The target was the glycine cleavage system H protein from Uruburuella suis, or possibly one domain of it, and the binder was a minibinder of 67 residues.

Target sequence: MSASELYIGEDTDRQFVVVDLSKAATWELFERIRDGMAAIVPEYIPQFEGEYAGGVMSISGLQAEAFVQVSQIIMQACSAAVLQPFNADLKTALEADLRFKNAAV

Starting binder: RKITPDEQLEKIAEALLKYARYNRPSEEVADKILEGFRDQLKRFLPPKKEKKMFEDFKKEFEEILSQ

In silico complex, binder last:
Amino acid sequence: MSASELYIGEDTDRQFVVVDLSKAATWELFERIRDGMAAIVPEYIPQFEGEYAGGVMSISGLQAEAFVQVSQIIMQACSAAVLQPFNADLKTALEADLRFKNAAV
Amino acid sequence: RKITPDEQLEKIAEALLKYARYNRPSEEVADKILEGFRDQLKRFLPPKKEKKMFEDFKKEFEEILSQ
């Protein structure tokens, strides 16, 4: 089975957050995140690709600074038609993450 | 939706074992994966639990790759 979710990370309630996607949205987002990682945290790409090959798309392993930059990539990617239906869920989940809250404001 | 840290880390471990079995990463890539997975475990689990889960994963991961 291919991945159809994005695992975000720990929120302020100490719960891990997952966003459900379609298969097409998952593939689009994977490519955009991986491409963005080349400039942000290229050393994470082997882990990201390995997890995805095994059926999991996860950004829970990103350090806080990289997470914020990748979050911006994800939010910008939602301009794509295939990702627009998931924009609200993605934005809510990313903004609830401890790494985002600690870095914001 | 929400899940527990243990549930998520188990899913990641299962995914990486599948990756090892079917994609056969190079030794260099495999080492980076082990380092990255351990960093995640240290971030989200107490030290005793992290050490146990990592040693179990590493043993299985390396056993698959040595086949």
């Amino acid at each position: 089975m291919s991945a159809s979710e994005l695992y975000i990370g720990e929120d302020t309630d100490r719960q891990f957050v997952v966003v459900d996607l379609s298969k097409a949205a998952t593939w689009e987002l994977f490519e955009r995140i991986r491409d963005g990682m080349a400039a942000i945290v290229p050393e994470y790409i082997p882990q990201f690709e390995g997890e995805y090959a095994g059926g999991v798309m996860s950004i829970s392993g990103l350090q806080a600074e990289a997470f914020v930059q990748v979050s911006q990539i994800i939010m910008q990617a939602c301009s794509a038609a295939v990702l627009q239906p998931f924009n609200a869920d993605l934005k809510t989940a990313l903004e609830a993450d401890l790494r985002f809250k600690n870095a914001a404001v | 939706r929400k899940i527990t840290p243990d549930e998520q880390l188990e899913k990641i471990a299962e995914a990486l074992l599948k990756y090892a079995r079917y994609n056969r990463p190079s030794e260099e890539v495999a080492d980076k994966i082990l380092e990255g997975f351990r960093d995640q475990l240290k971030r989200f689990l107490p030290p005793k639990k992290e050490k146990k889960m990592f040693e179990d994963f590493k043993k299985e991961f390396e056993e698959i790759l040595s086949q």

The site took in the target's strands around Tyr7, Phe16 and Val18, a helical stretch from Tyr44 to Gly54, and a loop through Val56 and Ser60. The binder met it with a short strand and two helices. Every structure and binding outcome here was computed from predicted interfaces, and none was measured.

## Step 1: binder positions 2 and 44

We began with Lys2 to Arg and Phe44 to Tyr. The lysine formed salt bridges with target Asp11 and Asp13, and the phenylalanine rested on target Phe16 and Ser60. Once both were in the sequence, predicted affinity was about the same, so the starting design remained the running best.

Arginine kept the salt bridges. Tyrosine added contact with target Glu10 and a hydrogen bond to the Ser60 backbone, while binder Arg43 lost its bond to target Gln63. Both substitutions largely preserved the existing chemistry.

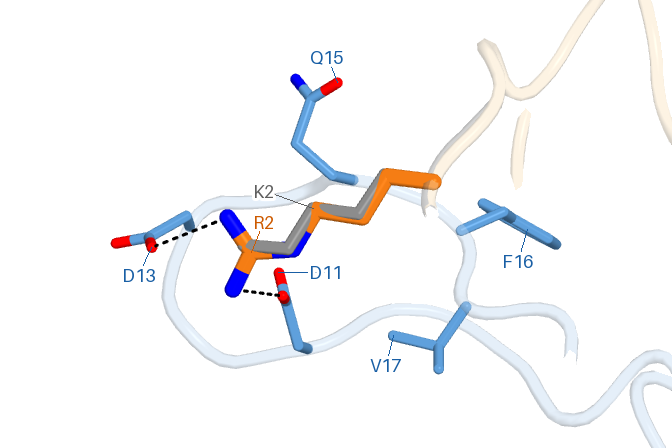
Lys2 to Arg near target Asp11, Asp13 and Gln15, with the old side chain gray, the new one orange and target residues blue. These views use one predicted model apiece and draw its polar contacts as dashes; the discussion ignores those that don't recur across predictions.

## Step 2: binder positions 3 and 15

Next came Ile3 to Tyr and Ala15 to Val. The isoleucine lay against target Tyr7 and Val18, its backbone bonded to Phe16, and the alanine sat against target Glu51, Gly54 and Val56. The predicted outcome was a decline, and we kept neither.

The variant could not be placed reliably on the target. Both side chains had grown, so crowding at either position was plausible.

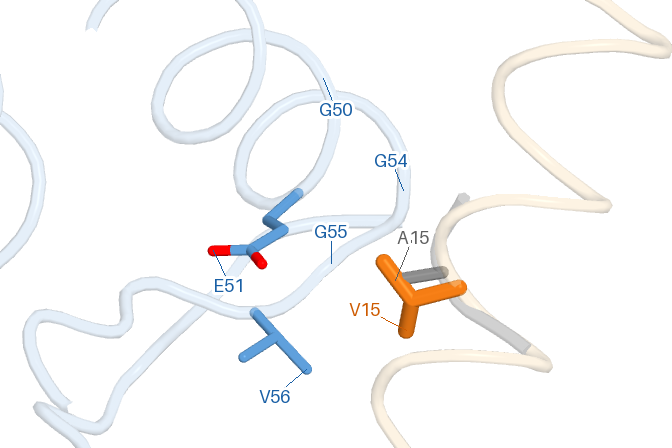
Ala15 to Val beside target Glu51, Gly54 and Val56.

## Step 3: binder position 8

We assessed Gln8 to Asn, where the glutamine touched target Tyr7 and Phe16 and hydrogen-bonded to Ser60. The binder was predicted to perform like the running best, which stayed in place.

The shorter amide reached only Phe16, suggesting that the bond to Ser60 had contributed little.

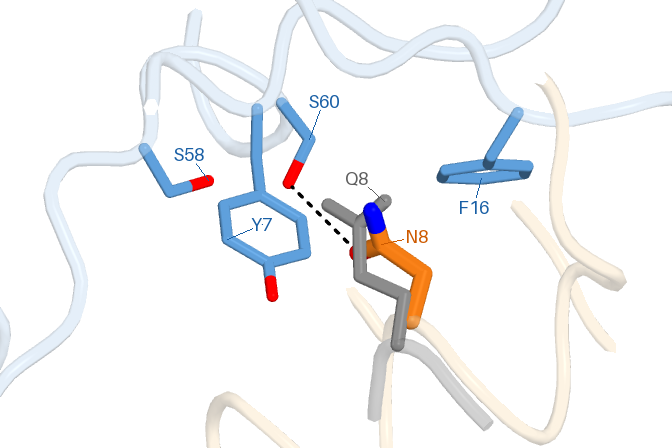
Gln8 to Asn among target Tyr7, Phe16 and Ser60.

## Step 4: binder positions 16, 19 and 36

Here we combined Leu16 to Asn, Tyr19 to Arg and Gly36 to Thr. The leucine covered target Gly50 and Glu51, the tyrosine covered Gly50 and Ala53, and the glycine just grazed Gln47. With these in place, predicted affinity was lower, and all were dropped.

Threonine settled against Gln47, but asparagine hardly reached Glu51 and arginine kept only Gly50. Glycine and alanine leave a helix surface open to broad hydrophobic side chains, so losing that cover may have been the cost.

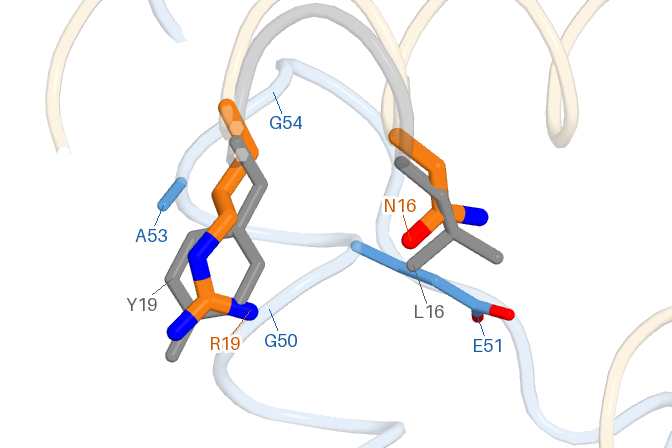
Tyr19 to Arg and Leu16 to Asn along target Gly50, Glu51 and Ala53.

## Step 5: binder positions 36 and 44

This step paired Gly36 to Ser with Phe44 to Tyr, at the glycine skimming target Gln47 and the ring on target Phe16 and Ser60. The predicted outcome was an improvement, and this became the running best.

Serine hydrogen-bonded to Gln47 and touched the target's Tyr44. The binder's new tyrosine again reached Glu10 and the Ser60 backbone, and binder Lys32 and Ile33 met target Pro46. Since tyrosine had brought no gain alongside Arg2, serine was the likelier contributor, though it was not tested alone.

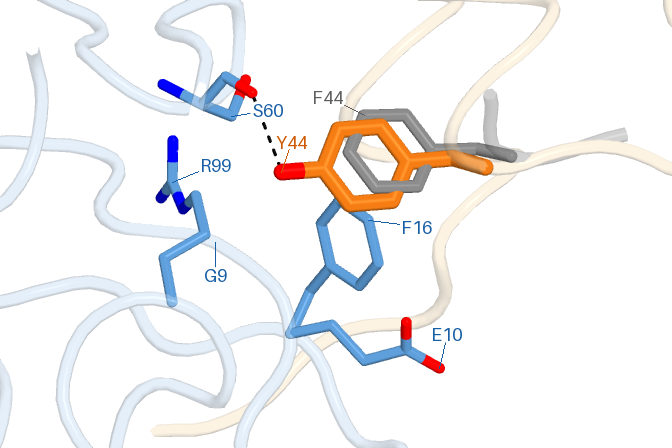
Phe44 to Tyr beside target Glu10, Phe16 and Ser60.

## Step 6: binder position 8

We then assessed Gln8 to Ala. By now the glutamine simply leaned on target Tyr7 and Phe16. The binder was predicted to outperform the running best, so alanine was carried forward.

The methyl group kept both aromatic contacts, while binder Ile3 gained target Phe16 and binder Ile12 gained target Tyr7. A small nonpolar residue probably let the helix settle against these rings without burying an amide.

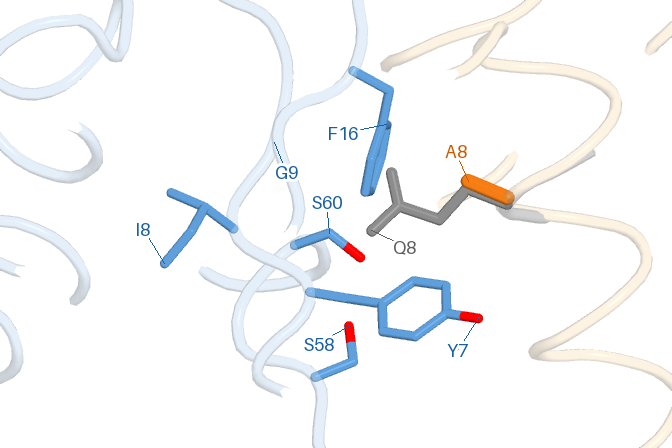
Gln8 to Ala facing target Tyr7 and Phe16.

## Step 7: binder positions 16 and 40

The substitutions were Leu16 to Glu and Gln40 to His. The leucine touched target Gln47, Gly50 and Glu51, and the glutamine hydrogen-bonded to target Gln47 and Ser60. Once they were made, predicted affinity was far lower, and we discarded both.

Histidine preserved those hydrogen bonds and added one to the target's Gly61 backbone. Glutamate, however, put a negative charge beside Glu51. Repulsion was the natural suspect, although histidine could not be cleared.

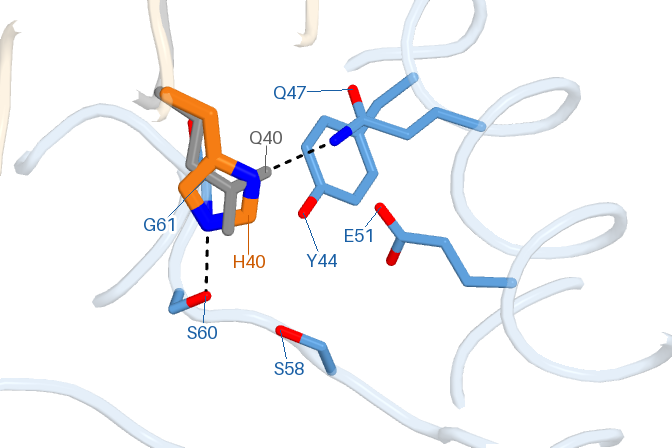
Gln40 to His near target Gln47, Ser60 and Gly61.

## Step 8: binder positions 1, 19 and 43

Arg1 to Met, Tyr19 to Trp and Arg43 to Phe came together. Arg1 held target Val18 and formed salt bridges with Glu5 and Asp20, Tyr19 lay over target Gly50 and Ala53, and Arg43 sat near the like charge of target Arg99. The predicted result was an improvement, giving a new running best.

Methionine lost the salt bridges but kept the packing and backbone bond with Val18. Tryptophan laid a larger ring on the same patch, and phenylalanine rested against Arg99. Broader hydrophobic cover or relief of repulsion could each have helped.

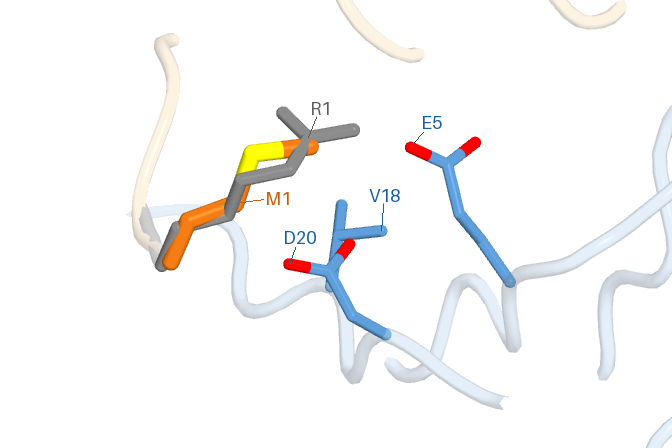
Arg1 to Met beside target Glu5, Val18 and Asp20.

## Step 9: binder position 8

We assessed Ala8 to Trp, replacing the methyl group against target Tyr7 and Phe16. The binder was predicted to fall far short of the running best, so alanine stayed.

Tryptophan reached further, to target Ile8, Gly9 and Ser60, but binder Ile12 lost target Tyr7 and binder Tyr44 lost Gly9. The bulky ring seemed to make its contacts by displacing its neighbors.

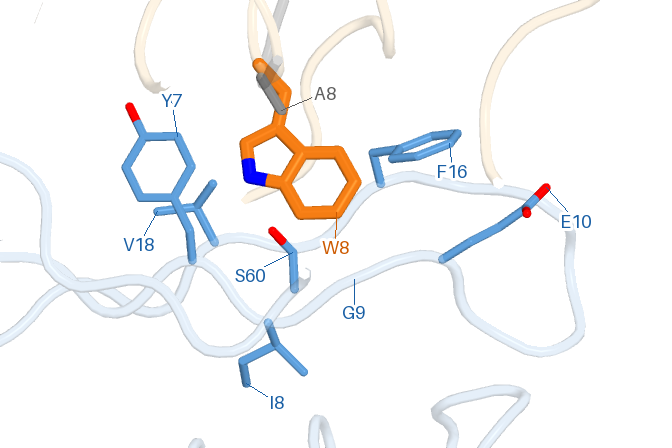
Ala8 to Trp among target Tyr7, Ile8, Gly9, Phe16 and Ser60.

## Step 10: binder positions 12 and 36

Next were Ile12 to Val and Ser36 to Ala. The isoleucine spanned target Tyr7, Glu51 and Ser58, and the serine bonded to target Gln47. With both in the sequence, predicted affinity was far lower, and neither was kept.

No dependable bound arrangement emerged. Trimming a central hydrophobic residue or removing the hydroxyl could have been responsible.

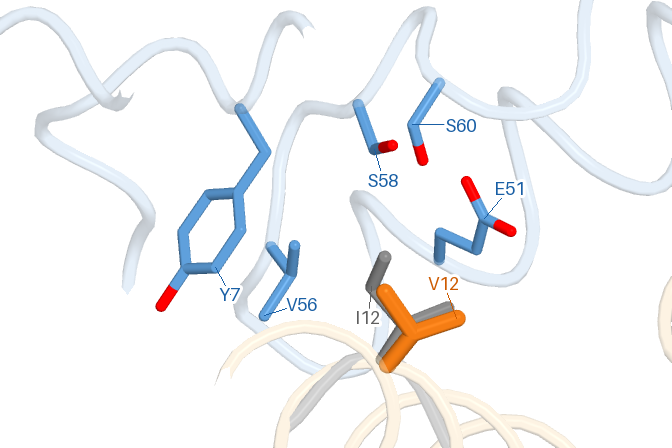
Ile12 to Val, laid onto the earlier design's pose, near target Tyr7, Glu51 and Ser58.

## Step 11: binder position 16

A single substitution followed, Leu16 to Gln, at a leucine now touching only target Glu51. The predicted outcome was a decline, so leucine remained.

Glutamine still touched Glu51, while binder Phe43 lost target Arg99. The contacts explained little, but together with the asparagine and glutamate variants, this suggested a preference for a nonpolar side chain.

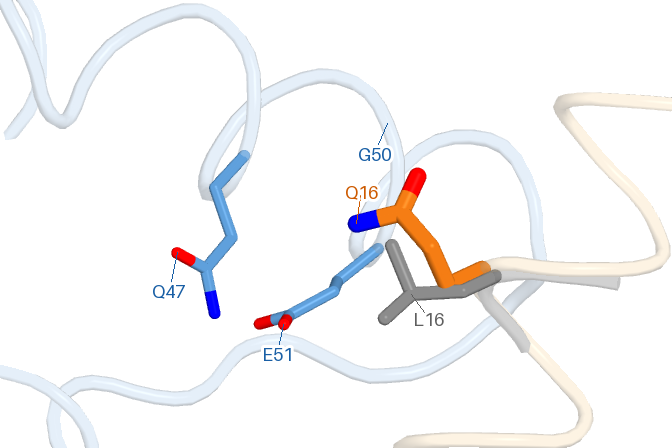
Leu16 to Gln near target Gln47, Gly50 and Glu51.

## Step 12: binder position 15

We assessed Ala15 to Leu, where alanine nestled against target Glu51, Gly54 and Val56. The binder was predicted to do far worse than the running best, and we set it aside.

Leucine traded Glu51 for Gly55, and binder Lys11, Ile12 and Lys18 lost target Tyr7, Ser58 and Gly54, respectively. The extra bulk probably pushed the helix away.

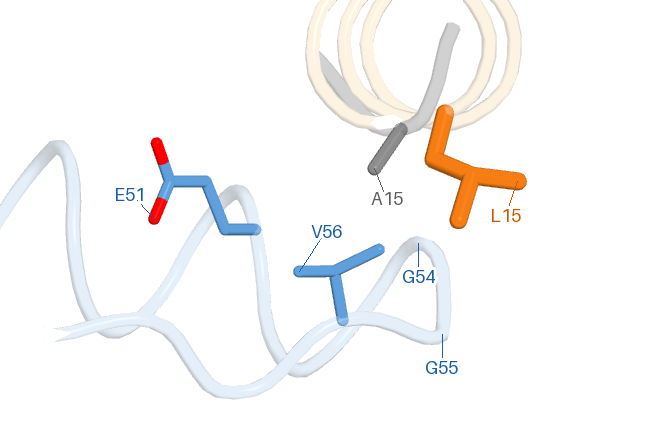
Ala15 to Leu against target Glu51, Gly54, Gly55 and Val56.

## Step 13: binder position 15

At the same alanine, still against target Glu51, Gly54 and Val56, came Ala15 to Thr. Once threonine was in, predicted affinity was lower, and alanine was retained.

Threonine kept those partners, yet binder Ile12 lost target Tyr7 and Ser58, and binder Lys18 lost Gly54. Even a small branched residue apparently disturbed the fit, though less severely than leucine.

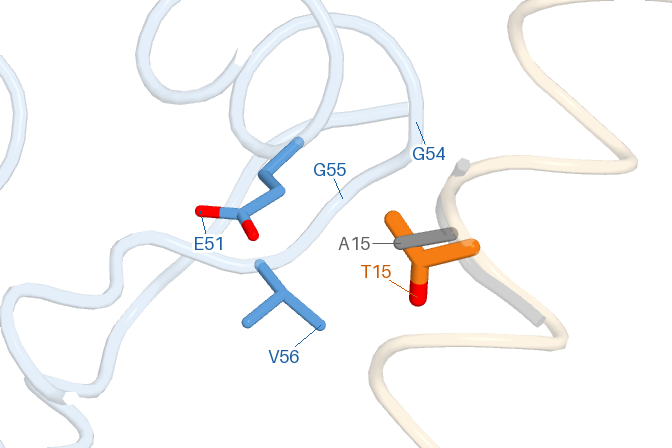
Ala15 to Thr against target Glu51, Gly54 and Val56.

## Step 14: binder positions 11, 15 and 36

This variant carried Lys11 to Asp, Ala15 to Phe and Ser36 to Ala. The original residues had met target Tyr7, the patch around Gly54, and Gln47, respectively. The predicted outcome was a steep decline, and the running best stood.

The model found no convincing placement. Phenylalanine at the tight position 15 was a likely cause, but the other substitutions may have contributed.

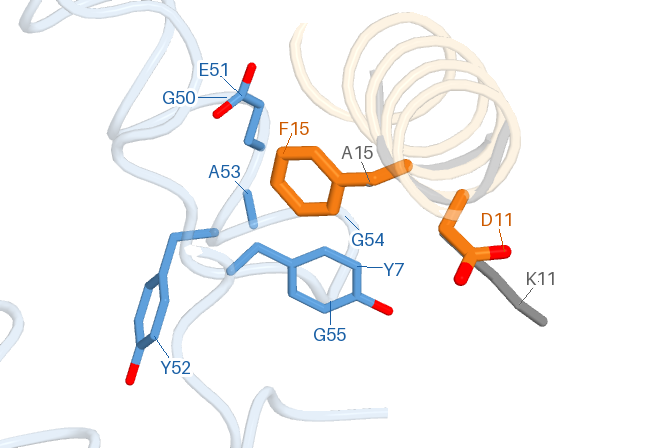
Ala15 to Phe and Lys11 to Asp, laid onto the earlier design's pose, near target Tyr7, Glu51 and Gly54.

## Step 15: binder positions 2 and 12

We assessed Lys2 to Asn with Ile12 to Val. The lysine paired with target Asp11 and touched Gln15 and Val17, while the isoleucine bridged target Tyr7, Glu51 and Ser58. The binder was predicted to trail the running best by a wide margin, and both were dropped.

Again the bound position was uncertain. Valine had now appeared in two such variants, casting suspicion on it, although this one also gave up a salt bridge.

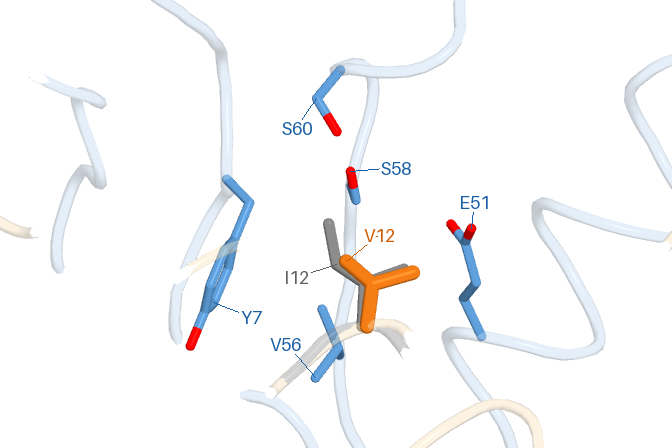
Ile12 to Val, superimposed on the earlier design's pose, beside target Tyr7, Glu51 and Ser58.

## Step 16: binder position 43

Then came Phe43 to Glu, at the ring resting on target Arg99. With glutamate there, predicted affinity was essentially unchanged, and we kept phenylalanine.

Despite its opposite charge, glutamate made no lasting contact with Arg99 or any other target residue. The ring's packing therefore seemed dispensable.

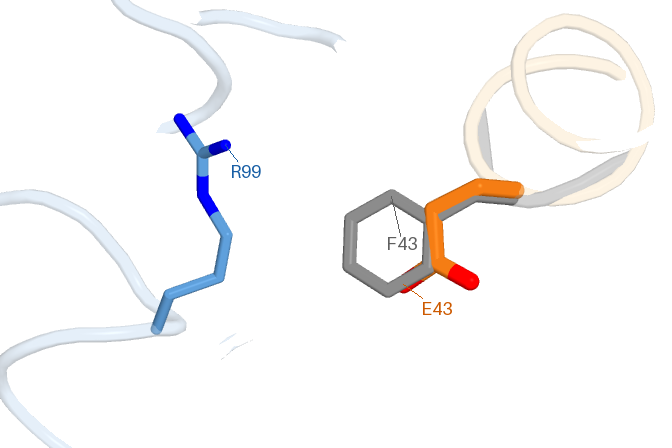
Phe43 to Glu near target Arg99.

## Step 17: binder positions 1, 19 and 29

The substitutions were Met1 to Arg, Trp19 to Tyr and Val29 to Glu. Methionine held target Val18, tryptophan covered target Gly50 and Ala53, and valine brushed target Pro46. The predicted outcome was a decline, so none was adopted.

Arginine recovered the salt bridges to target Glu5 and Asp20, tyrosine kept the same partners, and glutamate packed against Pro46. These added contacts did not explain the loss.

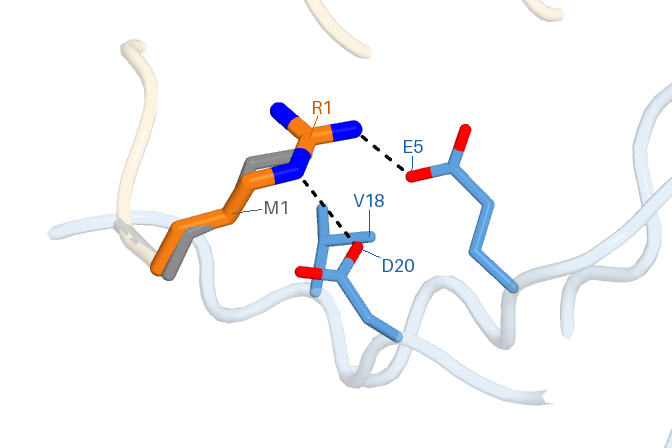
Met1 to Arg beside target Glu5, Val18 and Asp20.

## Step 18: binder positions 1, 19 and 44

We assessed Met1 to Arg and Trp19 to Tyr with Tyr44 to His. The first two old residues met target Val18 and the Gly50 patch as before, while binder Tyr44 touched target Gly9, Glu10 and Phe16 and bonded to the Ser60 backbone. The binder was predicted to underperform the running best, which stayed.

The salt bridges returned, and histidine kept the backbone bond and added one to Glu10, but lost Gly9. Two declines sharing the same reversions suggested that Met1, Trp19 or both mattered.

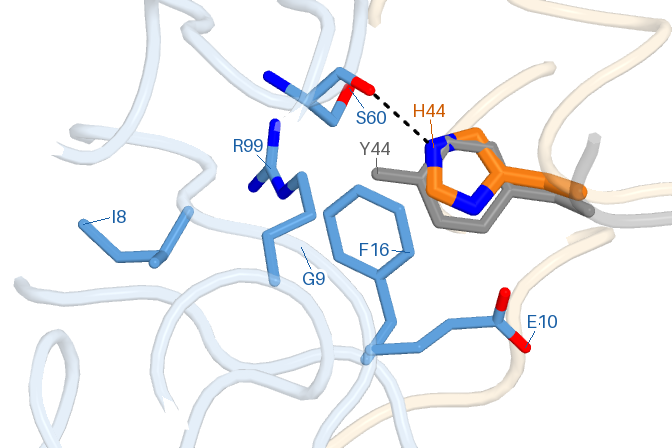
Tyr44 to His among target Gly9, Glu10, Phe16 and Ser60.

## The design and its target

The best design overall came from step 8, carrying Arg1 to Met, Gln8 to Ala, Tyr19 to Trp, Gly36 to Ser, Arg43 to Phe and Phe44 to Tyr. It was predicted to bind far better than the start, with a confidently modelled interface.

Final binder: MKITPDEALEKIAEALLKWARYNRPSEEVADKILESFRDQLKFYLPPKKEKKMFEDFKKEFEEILSQ

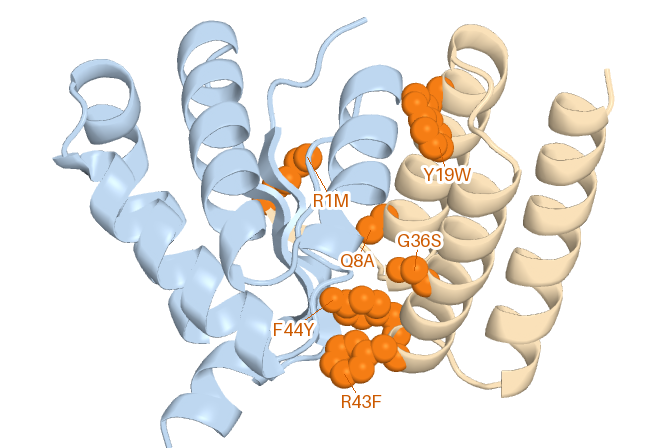
The whole final complex, with the target pale blue, the binder pale orange and side chains that differ from the start as orange spheres.

The predictions favored a close-fitting first helix. The clearest evidence was for alanine at binder position 8, against target Tyr7 and Phe16, alanine at 15, against Gly54 and Val56, and leucine at 16, beside Glu51. Combined substitutions also pointed to isoleucine at 12 and a broad aromatic ring at 19, over target Gly50 and Ala53.

On either side, the favored design paired its strand with the target's backbone through Met1 and Ile3, with Lys2 reaching target Asp11. Its second helix offered Ser36 and Gln40 as hydrogen-bond partners for target Gln47, and Tyr44 for the Ser60 backbone. Position 43 tolerated either phenylalanine or glutamate.

The predictions argued against bulk at binder position 8, anything larger than alanine at 15, polar or acidic residues at 16 and, less certainly, a shorter side chain at 12. Extra salt bridges and hydrogen bonds did not reliably raise predicted affinity, and a snug fit appeared to matter more.